Designing a minibinder against spermidine N(1)-acetyltransferase

A site that mixes carboxylates, exposed backbone and hydrophobic side chains poses a problem of compensation: burying the greasy surfaces is favorable, but each polar group stripped of water needs a new partner. Spermidine N(1)-acetyltransferase from Planctomycetia presented such a site, assembled from strands, loops and helices, to a helical minibinder of 66 residues. All structures here were modeled, so every effect on binding should be read as a prediction rather than a measurement.

Target sequence: MNDRLPITTERLSLRRLQPNDTAALLAVYGNEDNARFEFSPAWSAEQVNDLIYSQSDVYLGDPGVPFTLAAIENASEALVGSVQITINSVEDRQGELGFAFNPHFGGRGLATEAVNAALGYAFSAMELHRIFAGVDTRNERSWRLMERIGMRREAHFIHASLEGDEWIDDFTYAMLEDEWQATNTT

Starting binder sequence: MKPFEGTLRKIRRRLSFQPLSLFPPEEEVLEEALERMKLSPEDEEEFIRRFRRLYRRQKERAEAAR

Structure prediction before any mutation:
Amino acid sequence: MNDRLPITTERLSLRRLQPNDTAALLAVYGNEDNARFEFSPAWSAEQVNDLIYSQSDVYLGDPGVPFTLAAIENASEALVGSVQITINSVEDRQGELGFAFNPHFGGRGLATEAVNAALGYAFSAMELHRIFAGVDTRNERSWRLMERIGMRREAHFIHASLEGDEWIDDFTYAMLEDEWQATNTT
Amino acid sequence: MKPFEGTLRKIRRRLSFQPLSLFPPEEEVLEEALERMKLSPEDEEEFIRRFRRLYRRQKERAEAAR
């Protein structure tokens, strides 16, 4: 498999998941605040191990399955988060972005650096034309990150769901390959 | 727009980042979604039909990727 990994940035390496990543990934996926916006309970260690196992044989171009990158801080070798790309259409070269980060590493621009690099990887190695992401509007940290990278807000779904007595909005952000290149070649 | 359209969107989004081996059981996702929403009986019936179609389609896509 020629997946062109790991890739490096100033402070990070992005790589496939490894068996010894369980504890660090549990800090990410087992975090209740991260799970809250994913319409999911926080993950167990068993679920994290199942994810790691599932990623060992994922081909780069497989549609409909997630391709997961661990973001590793070079200086500490700590896993700070994960970025996922799922190919929604090979023919239309469309992908979907997801990400989650350990809040212990917040406030240093690492999440922005990781997601921007993962987008570059997805546009080149996965040959995508357009990558999109949906986000609960209450998840300000996530959609502000997408705006900092230069993704465009394409939709605002007003009162799109009801949770208890609260009406909830959703945003959709997207980016084209040439928009990423323009931001990352100046 | 029905009061559950955003919930269906969130569920589809969740499933698109789950490898097939990690797909949550269909009934667990349904029960969790209904608990988060306080739907009228009519909306609940429509939501359940659309949820089952969505879940099964996402699962089929994940199976066909192999």

In the starting model, the binder's first helix lay against the target's strands and loops, the following loop reached a target helix, and the second helix sat beside target F39 and P41. Each step made one or more swaps in the incumbent, the best design up to that point, and was judged against it.

1. R13M ranked far worse than the starting design. From the first helix, the arginine had formed a salt bridge with target D170, hydrogen bonded to the backbone of target G134, and rested against G134 and V135. With methionine, the binder could not be placed reliably on the target. Methionine is long but has no charge or side-chain hydrogen bond donor, which suggested that the guanidinium group was what this spot needed. The swap was dropped.

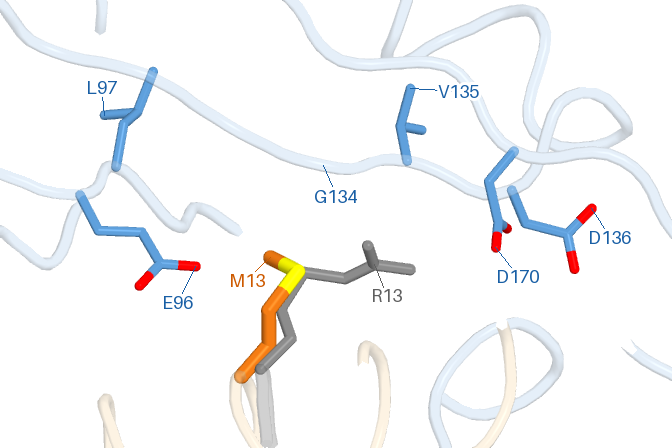
R13M, with the old side chain in gray, the new one in orange, and target residues including G134, V135 and D170 in blue. In every panel, a dashed line is a polar contact in that particular model; the description keeps to bonds found in a majority of the models.

2. L22W was expected to reduce affinity and was not kept. In the loop after the first helix, leucine had nestled among target W43, Q47, D50 and L51, whereas tryptophan retained only Q47. The broad, rigid indole probably fitted this patch less well than a compact branched chain.

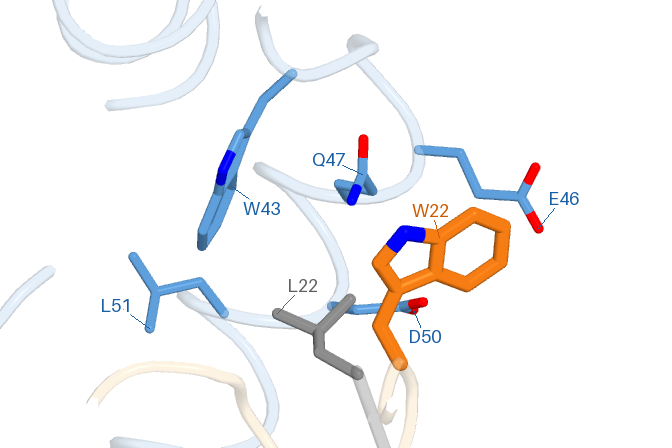
L22W beside target W43, Q47, D50 and L51.

3. With E32M, in the second helix, predicted binding was reduced. Glutamate had leaned on target P41. Methionine lay against target F39 instead, and binder M1 lost its contact with target A160. A new hydrophobic pairing apparently did not repay what was given up, and glutamate stayed.

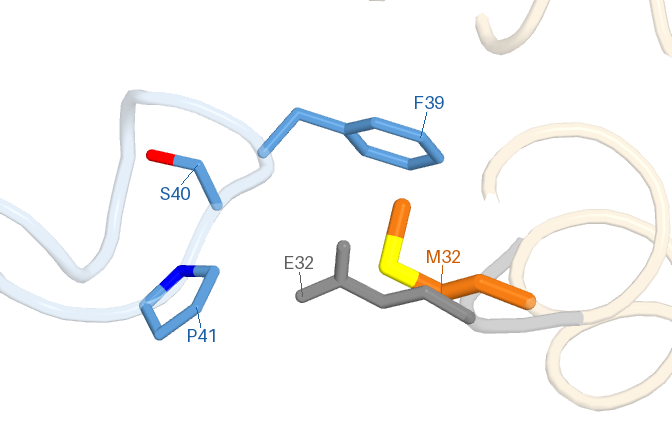
E32M near target F39, S40 and P41.

4. M37E ranked worse and was set aside. This loop methionine had only grazed target L162 and G164, and glutamate grazed L162 alone. Next door, however, binder R36 lost its backbone hydrogen bond to target G164. A residue with little contact of its own may thus have helped to position its neighbor.

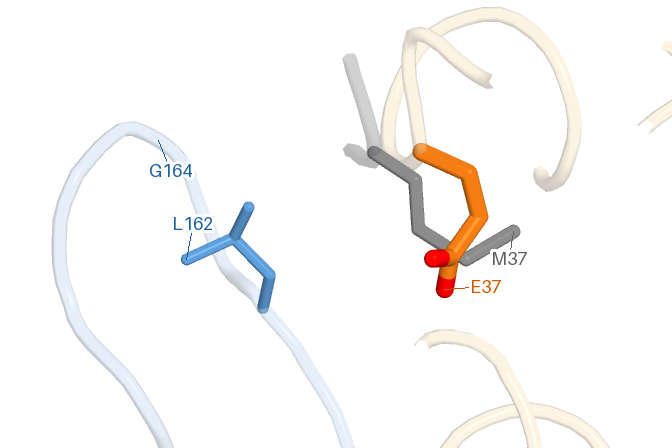
M37E near target L162 and G164.

5. The R12N design was expected to be a weaker binder, so the starting design remained the incumbent. Arginine had reached from the first helix to form a salt bridge with target E96, while the shorter, neutral asparagine found no lasting partner. Binder R9 gained a salt bridge with target D170, but that pair did not appear to replace the lost one.

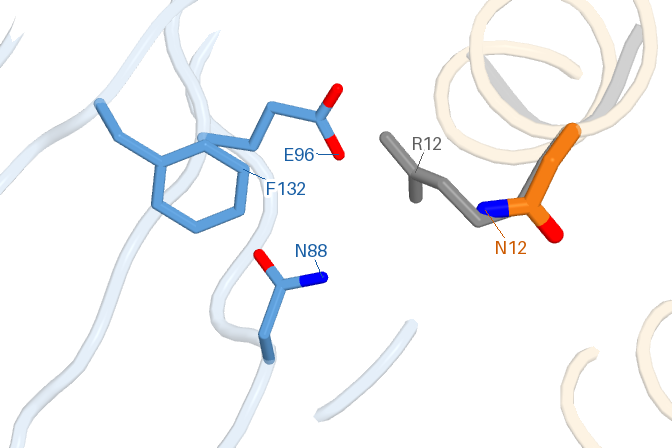
R12N with target N88, E96 and F132.

6. T7L left predicted binding essentially unchanged and was not adopted. Both side chains lay against target F39 from the first helix. Elsewhere, binder E32 gained contact with F39 as binder K10 lost it, and binder R61 gained a hydrogen bond to the backbone of target N88. These shifts may have roughly cancelled.

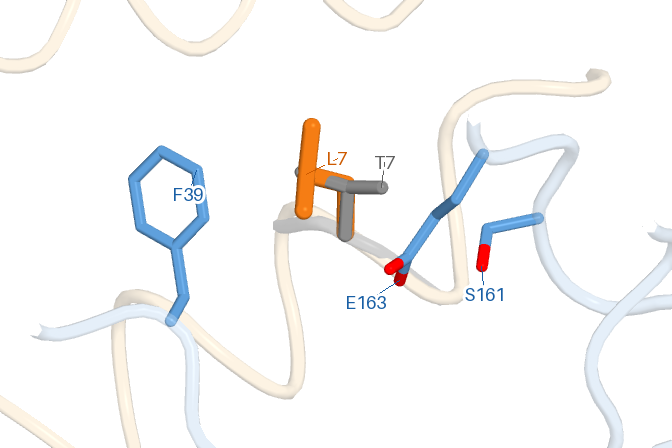
T7L with target F39, S161 and E163.

7. Q18M was expected to enhance affinity, and this design became the incumbent. Sitting just past the first helix, glutamine and methionine alike only brushed target W43 and P66. Farther away, binder K38 gained a salt bridge with target D165. Methionine may have been easier to desolvate than an amide beside two hydrophobic rings, but the local contacts did not explain the gain.

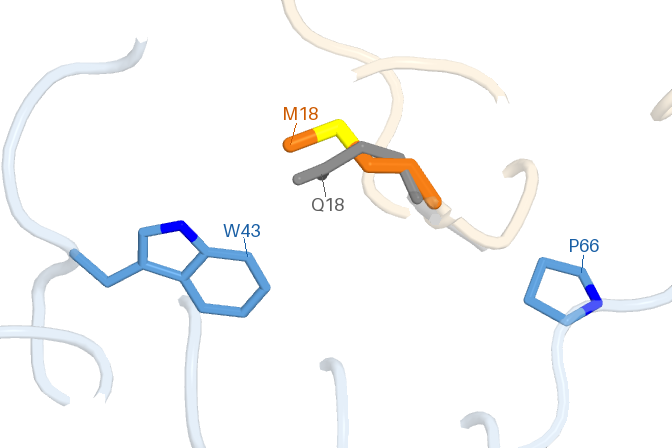
Q18M beside target W43 and P66.

8. F17I sharply reduced predicted binding and was rejected. At the end of the first helix, phenylalanine had covered target strand residues Q84, T86, E96, L97 and G98, while its backbone hydrogen bonded to Q84. Isoleucine made only glancing contact with target P66, Q84 and T86, and the bridge from binder K38 to target D165 disappeared. Hydrophobicity alone seemed insufficient without the reach and flat face of the ring.

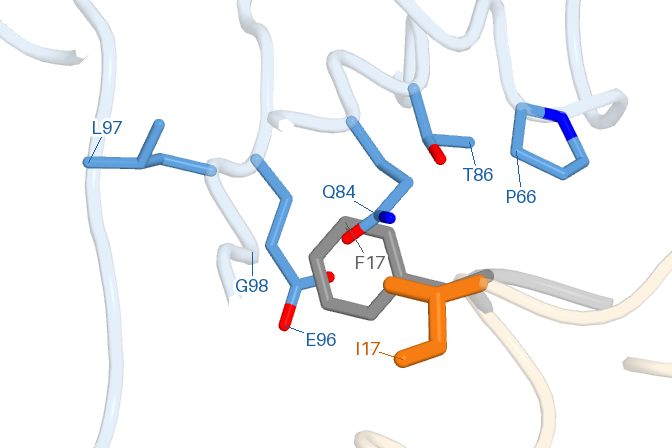
F17I among target Q84, T86, E96, L97 and G98.

9. R36Y, in the binder's second helix, ranked worse and was discarded. Tyrosine kept the contact with target F39 and added one with target E163, but the backbone hydrogen bond to target G164 was lost. Binder F17 also left target T86, and binder K38 parted from target D165. As in step 4, a poorer result accompanied loss of the G164 bond, suggesting that the local backbone arrangement mattered.

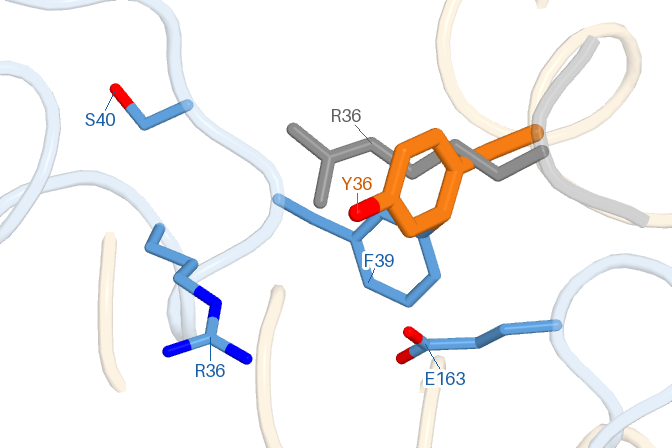
Binder R36Y with the target's F39, S40, E163 and its own R36.

10. S16R ranked about level with the incumbent, which was retained. Both residues hydrogen bonded to target T86 through their backbone in the first helix. Arginine exchanged serine's bond to target E96 for bonds to target N88 and the backbone of target I87, and binder R9 paired with target D170. The added polar contacts may have only repaid the cost of desolvating and ordering a long side chain.

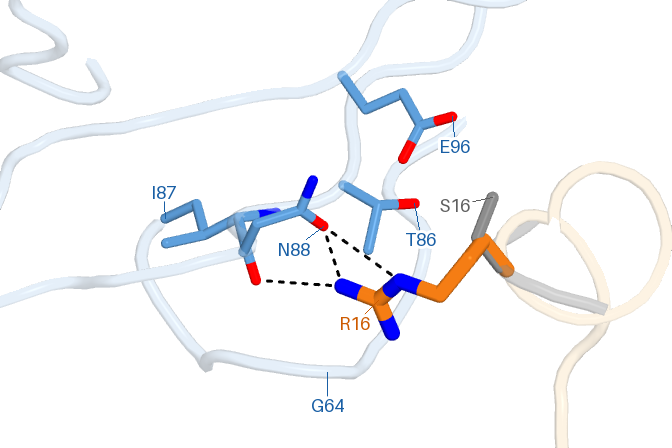
S16R with target T86, I87, N88 and E96.

11. After R61A, predicted binding was about the same, and the swap was not carried forward. This third-helix arginine had merely skimmed target N88, and alanine made no persistent contact. The bridge from binder K38 to target D165 vanished without evident cost, which argued against it as the main source of the gain in step 7.

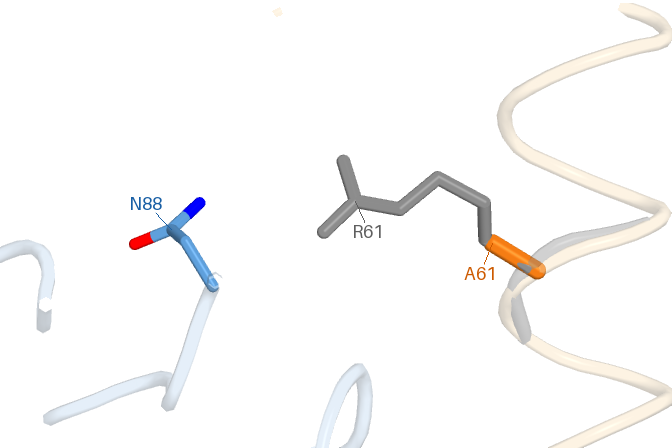
R61A near target N88.

12. S16M+L20P+E35G improved predicted binding, and all three swaps joined Q18M in the incumbent. M16 kept the backbone hydrogen bond to target T86 and laid its side chain against that residue, giving up serine's bond to target E96. P20 lightly touched target V65, where leucine had made no stable contact, and position 35 had no regular partner before or after. Binder L22 lost contact with target Q47. Better packing at 16 or a loop stiffened by proline could have helped, but no swap was isolated, so the credit belonged to the set.

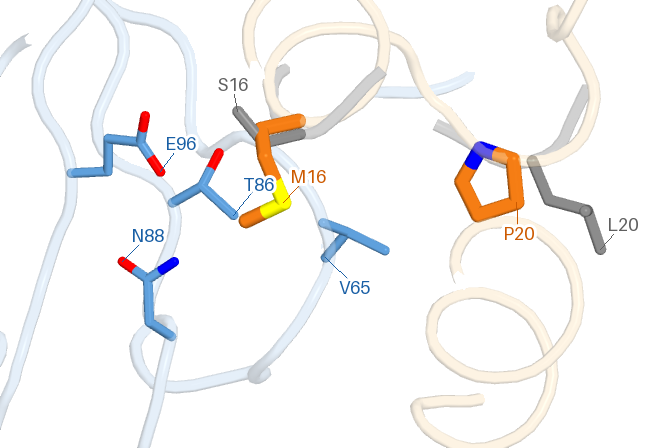
S16M and L20P with target V65, T86, N88 and E96.

13. K2N+R12Q+R14L was expected to give a much weaker binder, and the incumbent stood. Position 2 stayed in marginal contact with target A160. Q12 lost the salt bridge to target E96, as N12 had. Binder R14 had hydrogen bonded to the backbone of target F39 and pressed on S40, but leucine scarcely reached either. Nearby contacts were reshuffled, with binder R36 now bonding to that backbone and binder T7 leaving F39. Removing two arginines from the first helix was the likely cause, though their shares could not be separated.

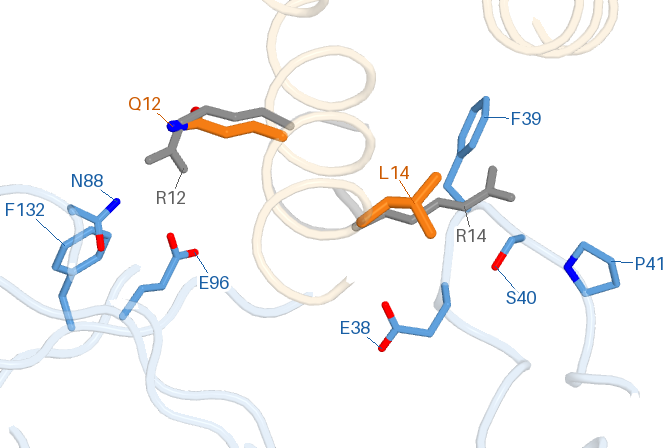
R14L and R12Q with target residues including F39, S40 and E96.

14. P3M+T7F+L22R ranked far worse, and none of its swaps was kept. Binder P3 had rested on target W167 and shared a backbone hydrogen bond with target L162, T7 had met target F39, and L22 had met target D50 and L51. The variant yielded no trustworthy bound arrangement, so there were no new contacts to interpret. Crowding at 7 or a charge beside target L51 was plausible, but neither was established.

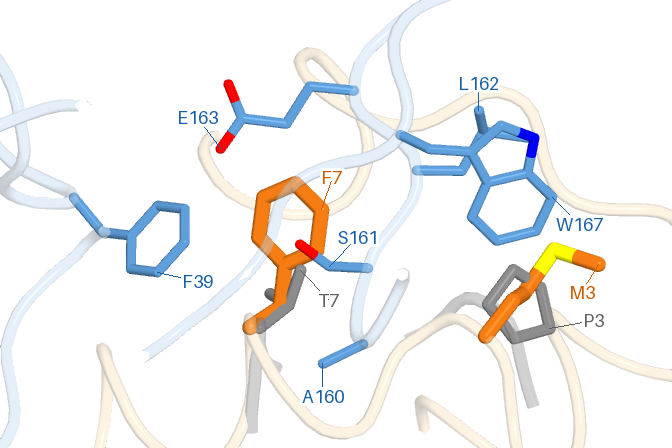
P3M and T7F with target residues including F39, L162 and W167.

15. P3M+R14K+F17V was expected to reduce affinity greatly and was rejected. M3 lay against target L162 and W167 but lacked the backbone hydrogen bond. K14 traded the bond to the target F39 backbone for a salt bridge with target E38 and a hydrogen bond to S40. V17 retained only target G98 from the ring's broad footprint. New polar contacts from binder R36 to target E38 and E163 did not rescue the design. Step 8 made loss of the ring the leading suspect, although the other swaps may have contributed.

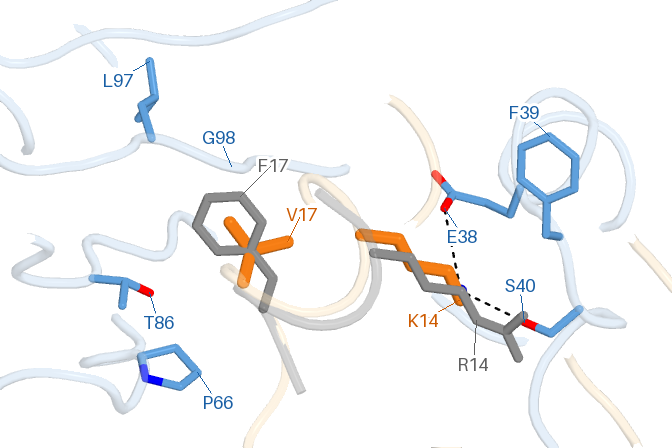
F17V and R14K with target residues including E38, F39, S40 and G98.

The best design overall came from step 12. It carried S16M+Q18M+L20P+E35G, ranked far better than the start, and had a confidently modeled interface in which binder M18 now rested against target W43.

Final binder sequence: MKPFEGTLRKIRRRLMFMPPSLFPPEEEVLEEALGRMKLSPEDEEEFIRRFRRLYRRQKERAEAAR

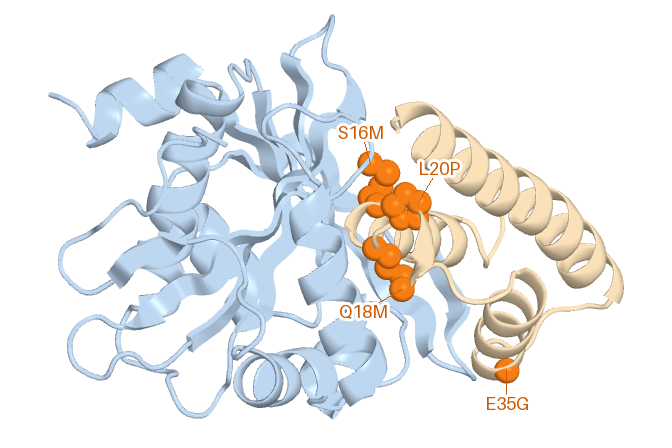
The whole final complex, with the target in pale blue, the binder in pale orange, and side chains that differ from the start as orange spheres.

The predictions favored a binder anchored by its first helix, above all through arginine at 13, facing target D170 and the G134 backbone, and an aromatic ring at 17, spread over the target's strands. They also favored arginine at 12 for target E96 and, on evidence from combined swaps only, at 14 for the target F39 backbone. In the following loop they preferred methionine at 18 beside target W43 and leucine at 22 beside target L51. Methionine at 16, proline at 20 and glycine at 35 were favored as a group, while leucine at 7 and alanine at 61 were merely tolerated. The predictions argued against neutralizing the anchoring arginines, putting small branched residues at 17, bulky tryptophan at 22 or methionine at 32, and disturbing the backbone hydrogen bond between binder R36 and target G164.